# Designing a minibinder against a Niabella HPt domain-containing protein

Target sequence: MLATMTEPVLHNAETPYNSLDYLKDLLGNDANAVNDILNEIKVQWQEDRLHLGQAVAATDLEEVKRLLHRIKSTFSPLGPGHVLYLGVVTNGESFLEKRGSLSGDQDYWQKFMEDTEQMVGALPKEAH

Starting binder sequence: MSKSRREIFEYIEEIAEKRLRDILSSGDEEKEEKFRKMLESLRRFLEDFLEDDEEEKKKKKKK

This is the structural model for those sequences.
């Protein structure tokens, strides 16, 4: 009958993290499952990066919007507070919304892709 | 495990369902609610990837 009313839902999800704790918690610390998802994320990111670079070079605004949404989904298993996910939200989607176009931003998007690539390469590999 | 995207996602779903069953047997309602939200988010991710992949294969490859 008595429900245990403990601490409120976590409000500190805004704090960026680069750990795999969210994914590990979801998958019960199954290292094989964690590594399988990480490998899928890395593979999909390589395809997404290629397509994003092509869309930016072609000044295809609608395709860039679509690709940013896809890239956000690619990183979503890491959790909404993960630096990769937040980077797409803030430096990708929010930046593009404020700019309203791709004009003059080629170097910005090149840096965005390079920074994201560096963060993907820093993802730890879990064994055990 | 299998290398196909669908087979990997089915394996992930199986692991997540096992975790949910363990949480349900514990009787901890707060943990159950938190985990169900995390699982819903993962399932939307998996559905989006599977749907997009099928659409791209249906349409000619564009690179």
């Amino acid at each position: 009958m008595l429900a245990t009313m403990t601490e409120p839902v976590l409000h500190n999800a805004e704090t960026p993290y680069n750990s795999l704790d969210y994914l590990k918690d979801l998958l019960g610390n199954d290292a094989n499952a964690v590594n399988d998802i990480l490998n899928e994320i890395k593979v999909q990111w390589q395809e997404d990066r290629l397509h994003l670079g092509q869309a930016v070079a072609a000044t295809d605004l609608e395709e860039v919007k679509r690709l940013l949404h896809r890239i956000k989904s690619t990183f979503s298993p890491l959790g909404p507070g993960h630096v990769l996910y937040l980077g797409v939200v803030t430096n990708g989607e929010s930046f593009l919304e404020k700019r309203g176009s791709l004009s003059g931003d080629q170097d910005y998007w090149q840096k965005f892709m390079e920074d994201t690539e560096q963060m993907v390469g820093a993802l730890p590999k879990e064994a055990h | 495990m299998s290398k196909s995207r669908r087979e990997i996602f089915e394996y992930i779903e199986e692991i997540a369902e096992k975790r949910l069953r363990d949480i349900l047997s514990s009787g901890d309602e707060e943990k159950e609610e938190k985990f169900r939200k995390m699982l819903e988010s993962l399932r939307r991710f998996l559905e989006d990837f599977l749907e997009d992949d099928e659409e791209e294969k249906k349409k000619k490859k564009k690179k």

The target is an HPt domain-containing protein from Niabella, or possibly one domain of it. The site is mostly helical. It combines hydrophobic residues (Y22, L26, L27, A33, I37, I41, P77) with polar and charged ones (including D25, D36, E40, Q44, E47, R70, S73 and T74), while loops contribute L10, H11, G28 and D30, among others.

The binder has 63 residues and two helices. All structures and binding effects here are computed, not measured. Each candidate is made from and compared with the current lead, initially the starting design.

## E30->Y/L42->I

Both substitutions lie in binder helix 2. The starting design cannot be placed reliably on the target, so E30 and L42 have no assignable partners. Predicted affinity is essentially unchanged, and the placement remains uncertain. Neither substitution is kept.

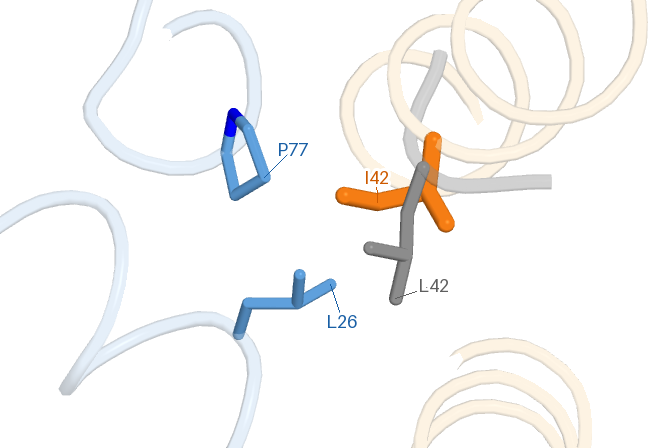
Binder L42->I near target L26 and P77, with the old side chain in gray, the new one in orange and target residues in blue. These views use one predicted model apiece and draw its polar contacts as dashes; the description keeps to bonds found in a majority of the models.

## I15->P/R19->K

These substitutions alter binder helix 1, where the original contacts are likewise unknown. Predicted affinity falls, and the pair is dropped. No dependable pose explains the loss. Proline lacks a backbone NH and may disrupt the helix, but its effect cannot be separated from that of the lysine.

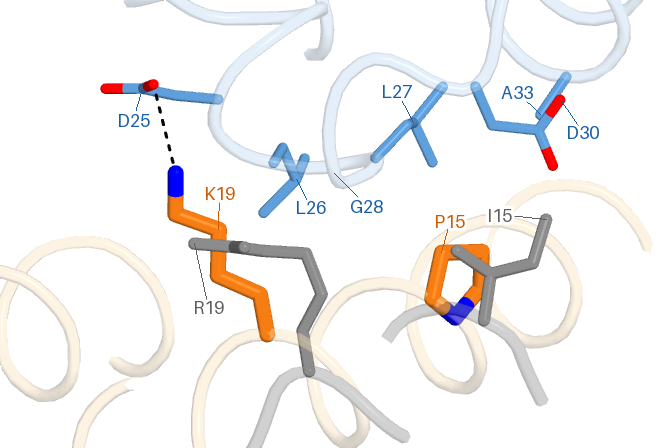
Binder I15->P/R19->K with target D25, L26, L27, G28, D30 and A33.

## Y11->M

A flexible methionine replaces binder Y11, an aromatic residue in helix 1 with no defined partner. Predicted affinity holds level, so tyrosine stays. The binder still has no settled position, which limits what the comparison can teach.

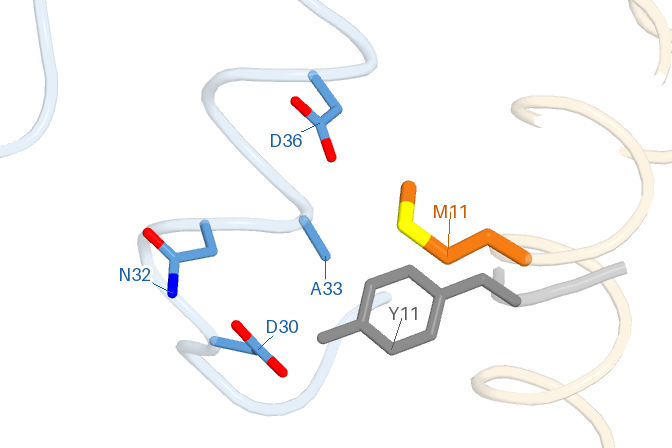
Binder Y11->M beside target D30, N32, A33 and D36.

## R19->M/E30->M

Methionine replaces a charged residue in each binder helix, neither with established contacts. There is no appreciable predicted change, and the starting design remains the current lead. Binder M19 rests against target G28, while M30 finds no consistent partner.

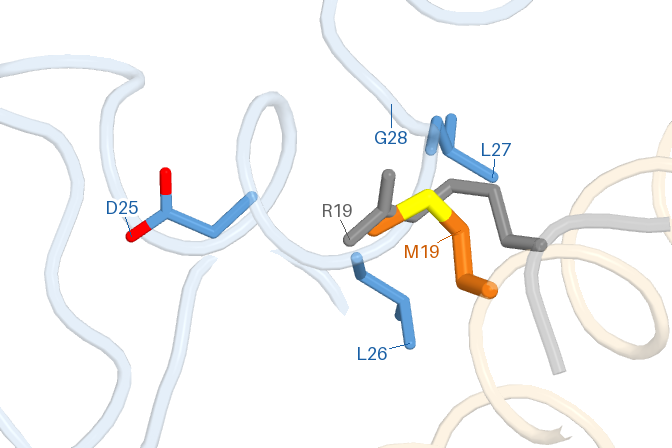
Binder R19->M with target D25, L26, L27 and G28.

## D52->N

Binder D52, in helix 2 and without a known contact, becomes a neutral amide of similar size. Predicted affinity rises, and this candidate becomes the current lead. The binder now has a defined pose, with N52 against target H69. Removing a negative charge may ease the approach to a site containing acidic residues such as E40 and E47.

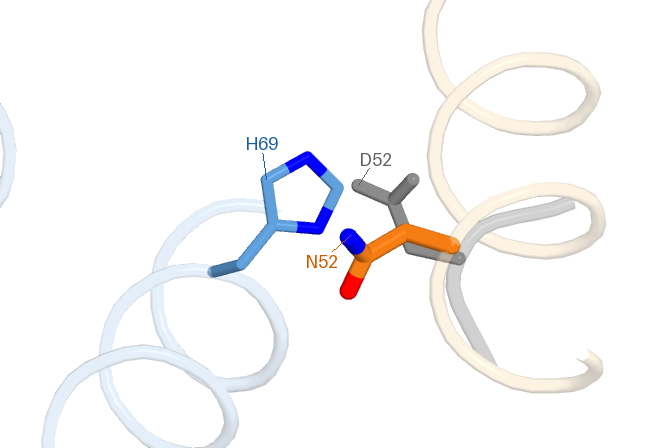
Binder D52->N near target H69, with the old binder superimposed on the new pose.

## S2->N/I8->E

S2, in the binder's opening loop, only grazes target E40, V43, Q44 and E47, while I8 in helix 1 lies against target E40 and Q44. Substituting both leaves predicted affinity about the same, and neither change is retained. The binder adopts a different pose, in which N2 has no lasting contact and E8 sits near the like charges of target D36 and E40. Repulsion would be expected, so the contacts do not explain the neutral result.

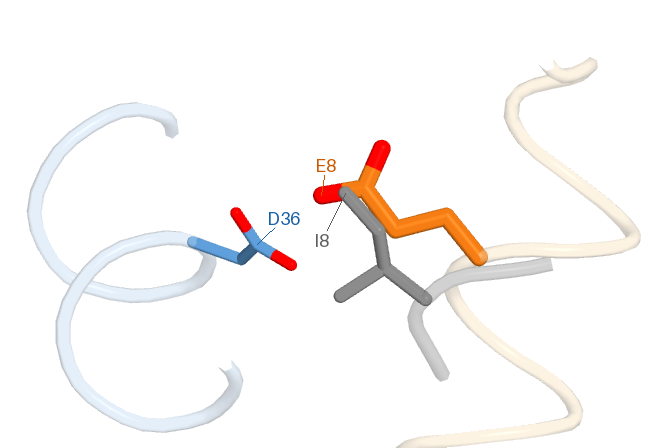
Binder I8->E near target D36, with the old binder overlaid on the new pose.

## R5->E/F35->Y

In binder helix 1, R5 forms a salt bridge with target D48, hydrogen bonds to Q44, S73 and T74, and leans on Q44 and the similarly charged R70. Binder F35, in helix 2, contacts target L26. The pair brings neither a predicted gain nor a loss, and the current lead stands.

Binder E5 touches target S73 and T74 and hydrogen bonds to T74, but lies near the negative D48. Binder Y35 keeps the contact with target L26 and adds a hydrogen bond to its backbone, and binder L42 also reaches that leucine. These additions may offset the lost salt bridge.

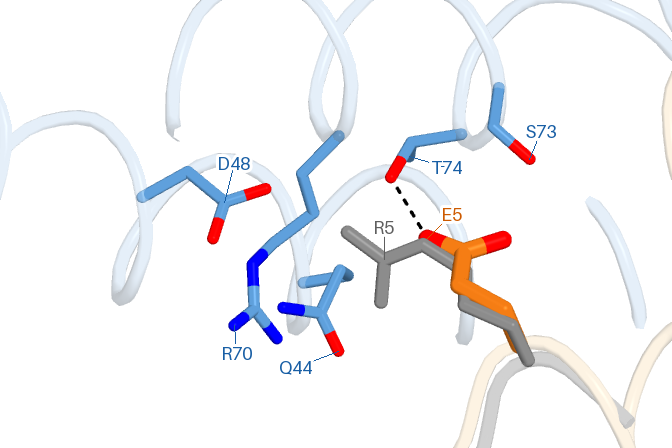
Binder R5->E among target Q44, D48, R70, S73 and T74.

## I8->T

Binder I8, whose hydrocarbon side chain meets target E40 and Q44, becomes the smaller, polar threonine. The result is a predicted gain, and T8 is carried forward. It hydrogen bonds to target Q44, which loses its bond to binder R5, and binder S2 settles against target V43. A small, neutral hydroxyl probably suits this polar, acidic patch better than a hydrocarbon or the negative charge tried earlier.

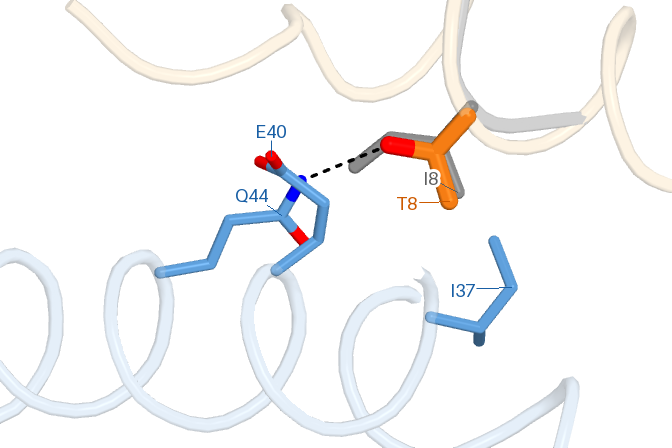
Binder I8->T with target I37, E40 and Q44.

## I12->V/F49->M

Binder I12 in helix 1 contacts target L26, L27, I37 and P77, and binder F49 in helix 2 rests on target R70 and S73. With both substituted, predicted affinity rises, giving a new current lead.

The pose shifts, leaving V12 against target I37 and M49 against target E40. Binder R5 gains a salt bridge to target E40, while target D30 gains a hydrogen bond from binder Y11 and a contact with I15. In exchange, binder S2 leaves target V43, R5 leaves target Q44, and the K3 backbone loses its hydrogen bond to target E40. The less bulky side chains may let the helices seat differently, although neither substitution can be credited alone.

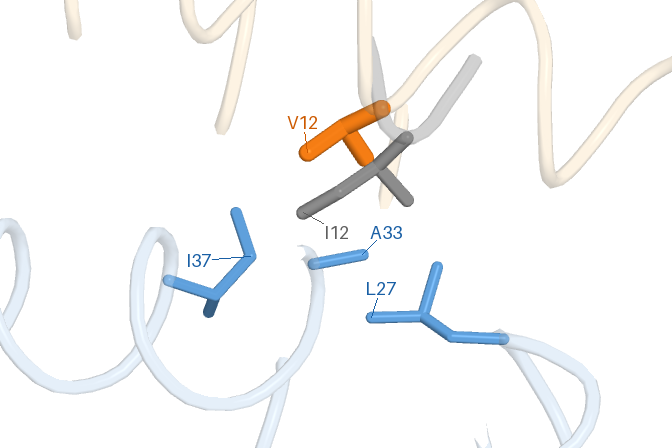
Binder I12->V with target L27, A33 and I37, the old binder aligned to the new pose.

## I15->V

Binder I15 now touches target L27 and D30 from helix 1, and valine shortens it by one carbon. A predicted gain follows, so V15 joins the current lead. It retains both partners and also meets target A33. The shorter branched side chain plausibly fits this surface more closely, while preserving the backbone hydrogen bonding that proline would interrupt.

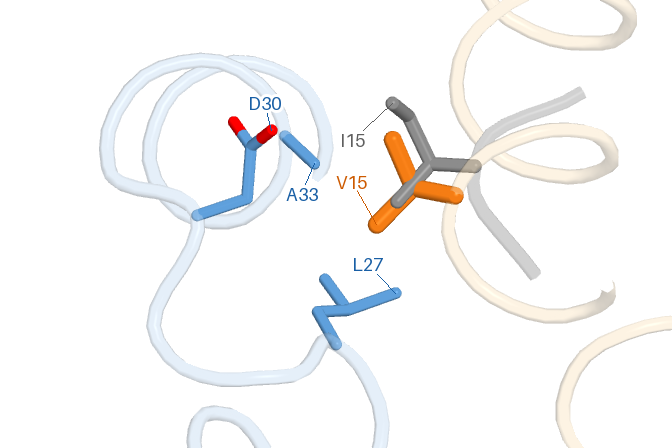
Binder I15->V beside target L27, D30 and A33.

## K31->A/F45->W

In binder helix 2, K31 touches target L10, and F45 sits among target I37, E40, I41, Q44, T74 and P77. Predicted affinity rises with the two substitutions, and both are kept.

Binder A31 maintains the L10 contact. W45 lies against target I37, I41 and P77 and hydrogen bonds to the backbone at S73 and T74. Elsewhere, binder F9 reaches target E40, and M49 reaches target Q44. Tryptophan offers a broad hydrophobic face plus a ring NH that phenylalanine lacks. This is a plausible source of the gain, but A31 may also contribute.

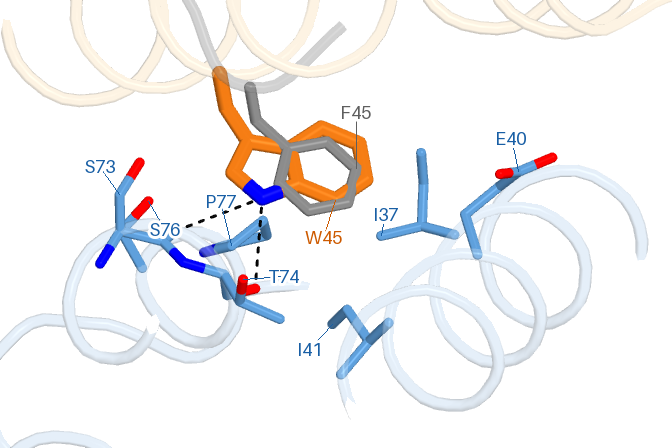
Binder F45->W among target I37, E40, I41, S73, T74, S76 and P77.

## Y11->F

Binder Y11 hydrogen bonds to target D30 and lies over N32 and A33. Phenylalanine removes its hydroxyl. Predicted affinity is about the same, and the current lead keeps tyrosine. F11 preserves the packing without the hydrogen bond, suggesting that this bond adds little, perhaps because water competes for it.

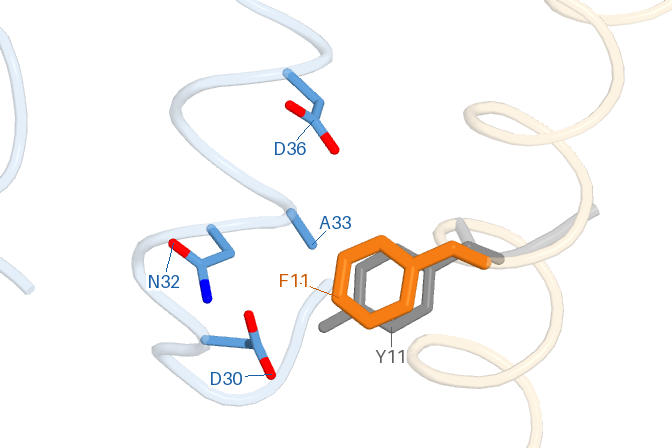
Binder Y11->F with target D30, N32, A33 and D36.

## Y11->M/M38->S

This candidate replaces binder Y11, the partner of target D30, N32 and A33, together with M38 in helix 2, which nestles against target Y22 and L26. The predicted loss is large, and the pair is discarded.

Binder M11 makes no persistent contact, while S38 hydrogen bonds to target Y22 and still touches L26. Binder R19 gains a salt bridge to target D25 and a contact with G28. These additions apparently cannot replace the lost nonpolar surface, though each substitution's share is unknown.

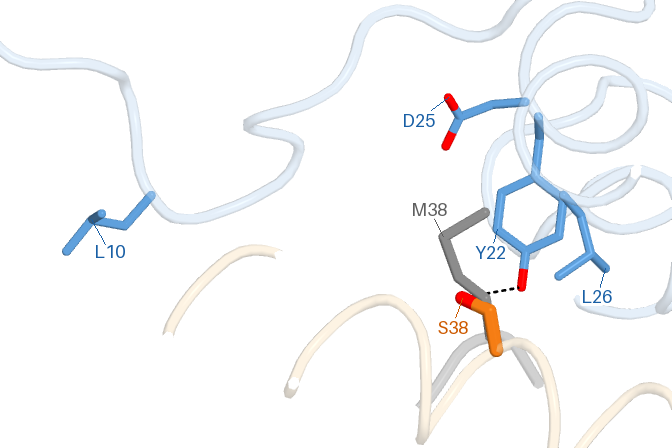
Binder M38->S near target L10, Y22, D25 and L26.

## K59->R

Binder K59, near the end of helix 2, has no regular partner, and arginine preserves its charge. Predicted affinity stays level, so lysine remains. R59 only brushes target H51, consistent with a position peripheral to the interface.

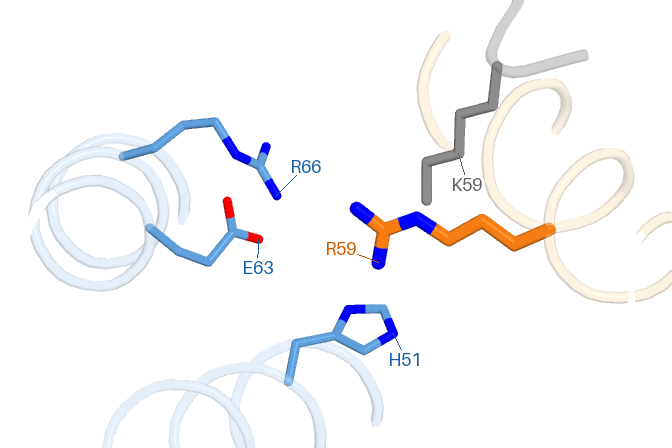
Binder K59->R with target H51, E63 and R66, the old binder superimposed on the new pose.

## M38->A

Binder M38, which contacts target Y22 and L26, is cut back to a methyl group. Predicted affinity falls, and methionine is retained. A38 touches target L10 but reaches neither former partner. This single substitution isolates position 38 and suggests that it needs a long nonpolar side chain.

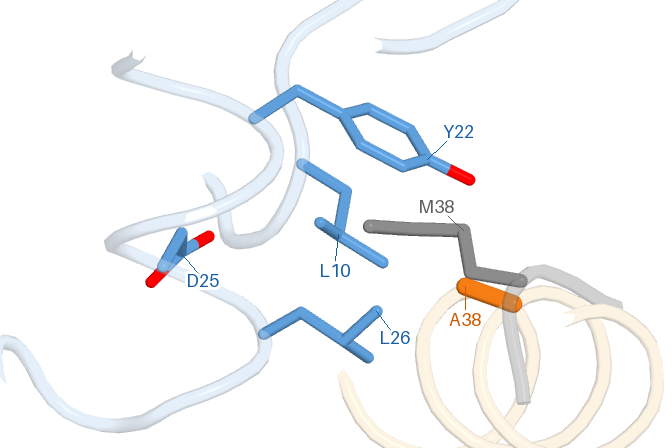
Binder M38->A with target L10, Y22, D25 and L26.

## F35->V/M38->E

On neighboring turns of binder helix 2, F35 covers target L10 and L26, and M38 covers target Y22 and L26. Predicted affinity falls sharply when both are replaced, and the current lead is unchanged.

In a shifted pose, V35 has no stable contact and E38 keeps only target Y22. Binder L39 meets target L26 and R19 forms a salt bridge with target D25, without making up the difference. Removing an aromatic ring while bringing a charge to a hydrophobic patch is the likely combined cause.

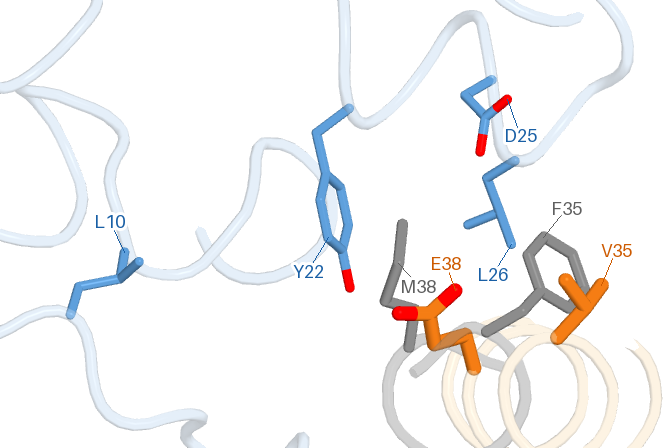
Binder F35->V/M38->E beside target L10, Y22, D25 and L26.

## I8->T/I12->V/I15->V/K31->A/F45->W/F49->M/D52->N

The best design overall is the candidate that introduced K31->A/F45->W, which carries all the retained substitutions. It shows a large predicted gain over the start and has a confidently modelled interface.

Final binder sequence: MSKSRRETFEYVEEVAEKRLRDILSSGDEEAEEKFRKMLESLRRWLEDMLENDEEEKKKKKKK

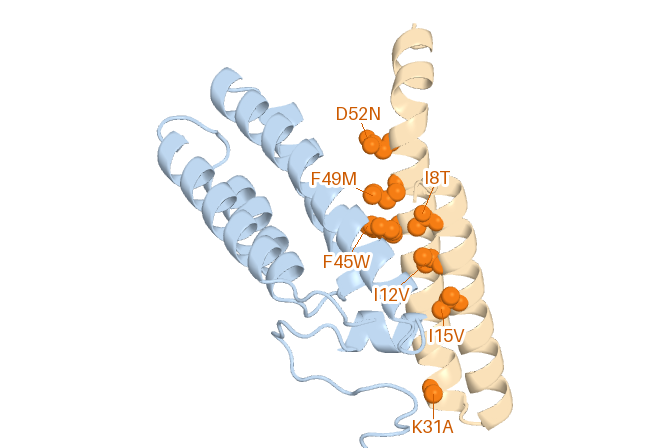
The whole final complex, with the target in pale blue, the binder in pale orange and side chains that differ from the start as orange spheres.

## What this target wants from a binder

The predictions favor substantial hydrophobic side chains along binder helix 2. F35, M38 and L42 together cover the target patch of L10, Y22 and L26, with the clearest evidence for a long nonpolar residue at 38. Binder A31 and K34 also touch target L10, and K34 bonds to the backbone of target H11. At binder position 45, the favored design has an aromatic hydrogen bond donor that meets target I37, I41 and P77 and the backbone at S73 and T74.

On helix 1, the predictions favor compact residues. Binder V12 and V15 fit against the target surface around L27, A33 and I37, and the small, polar T8 ends up against target D36. At binder position 11, tyrosine and phenylalanine serve about equally well over target N32 and A33.

The target's acidic residues are met by positive or neutral partners. Binder K3 and R5 form salt bridges with target D36 and E40, respectively. Binder M49 lies against target E40 and Q44, and N52, favored over aspartate, hydrogen bonds to target Q44 and E47.

The predictions argue against shortening binder M38. With less certainty, because the substitutions came in pairs, they also disfavor a charge at 38, loss of the ring at 11 or 35, and proline at 15. In these models, new hydrogen bonds and salt bridges do not compensate for lost hydrophobic packing around target Y22 and L26.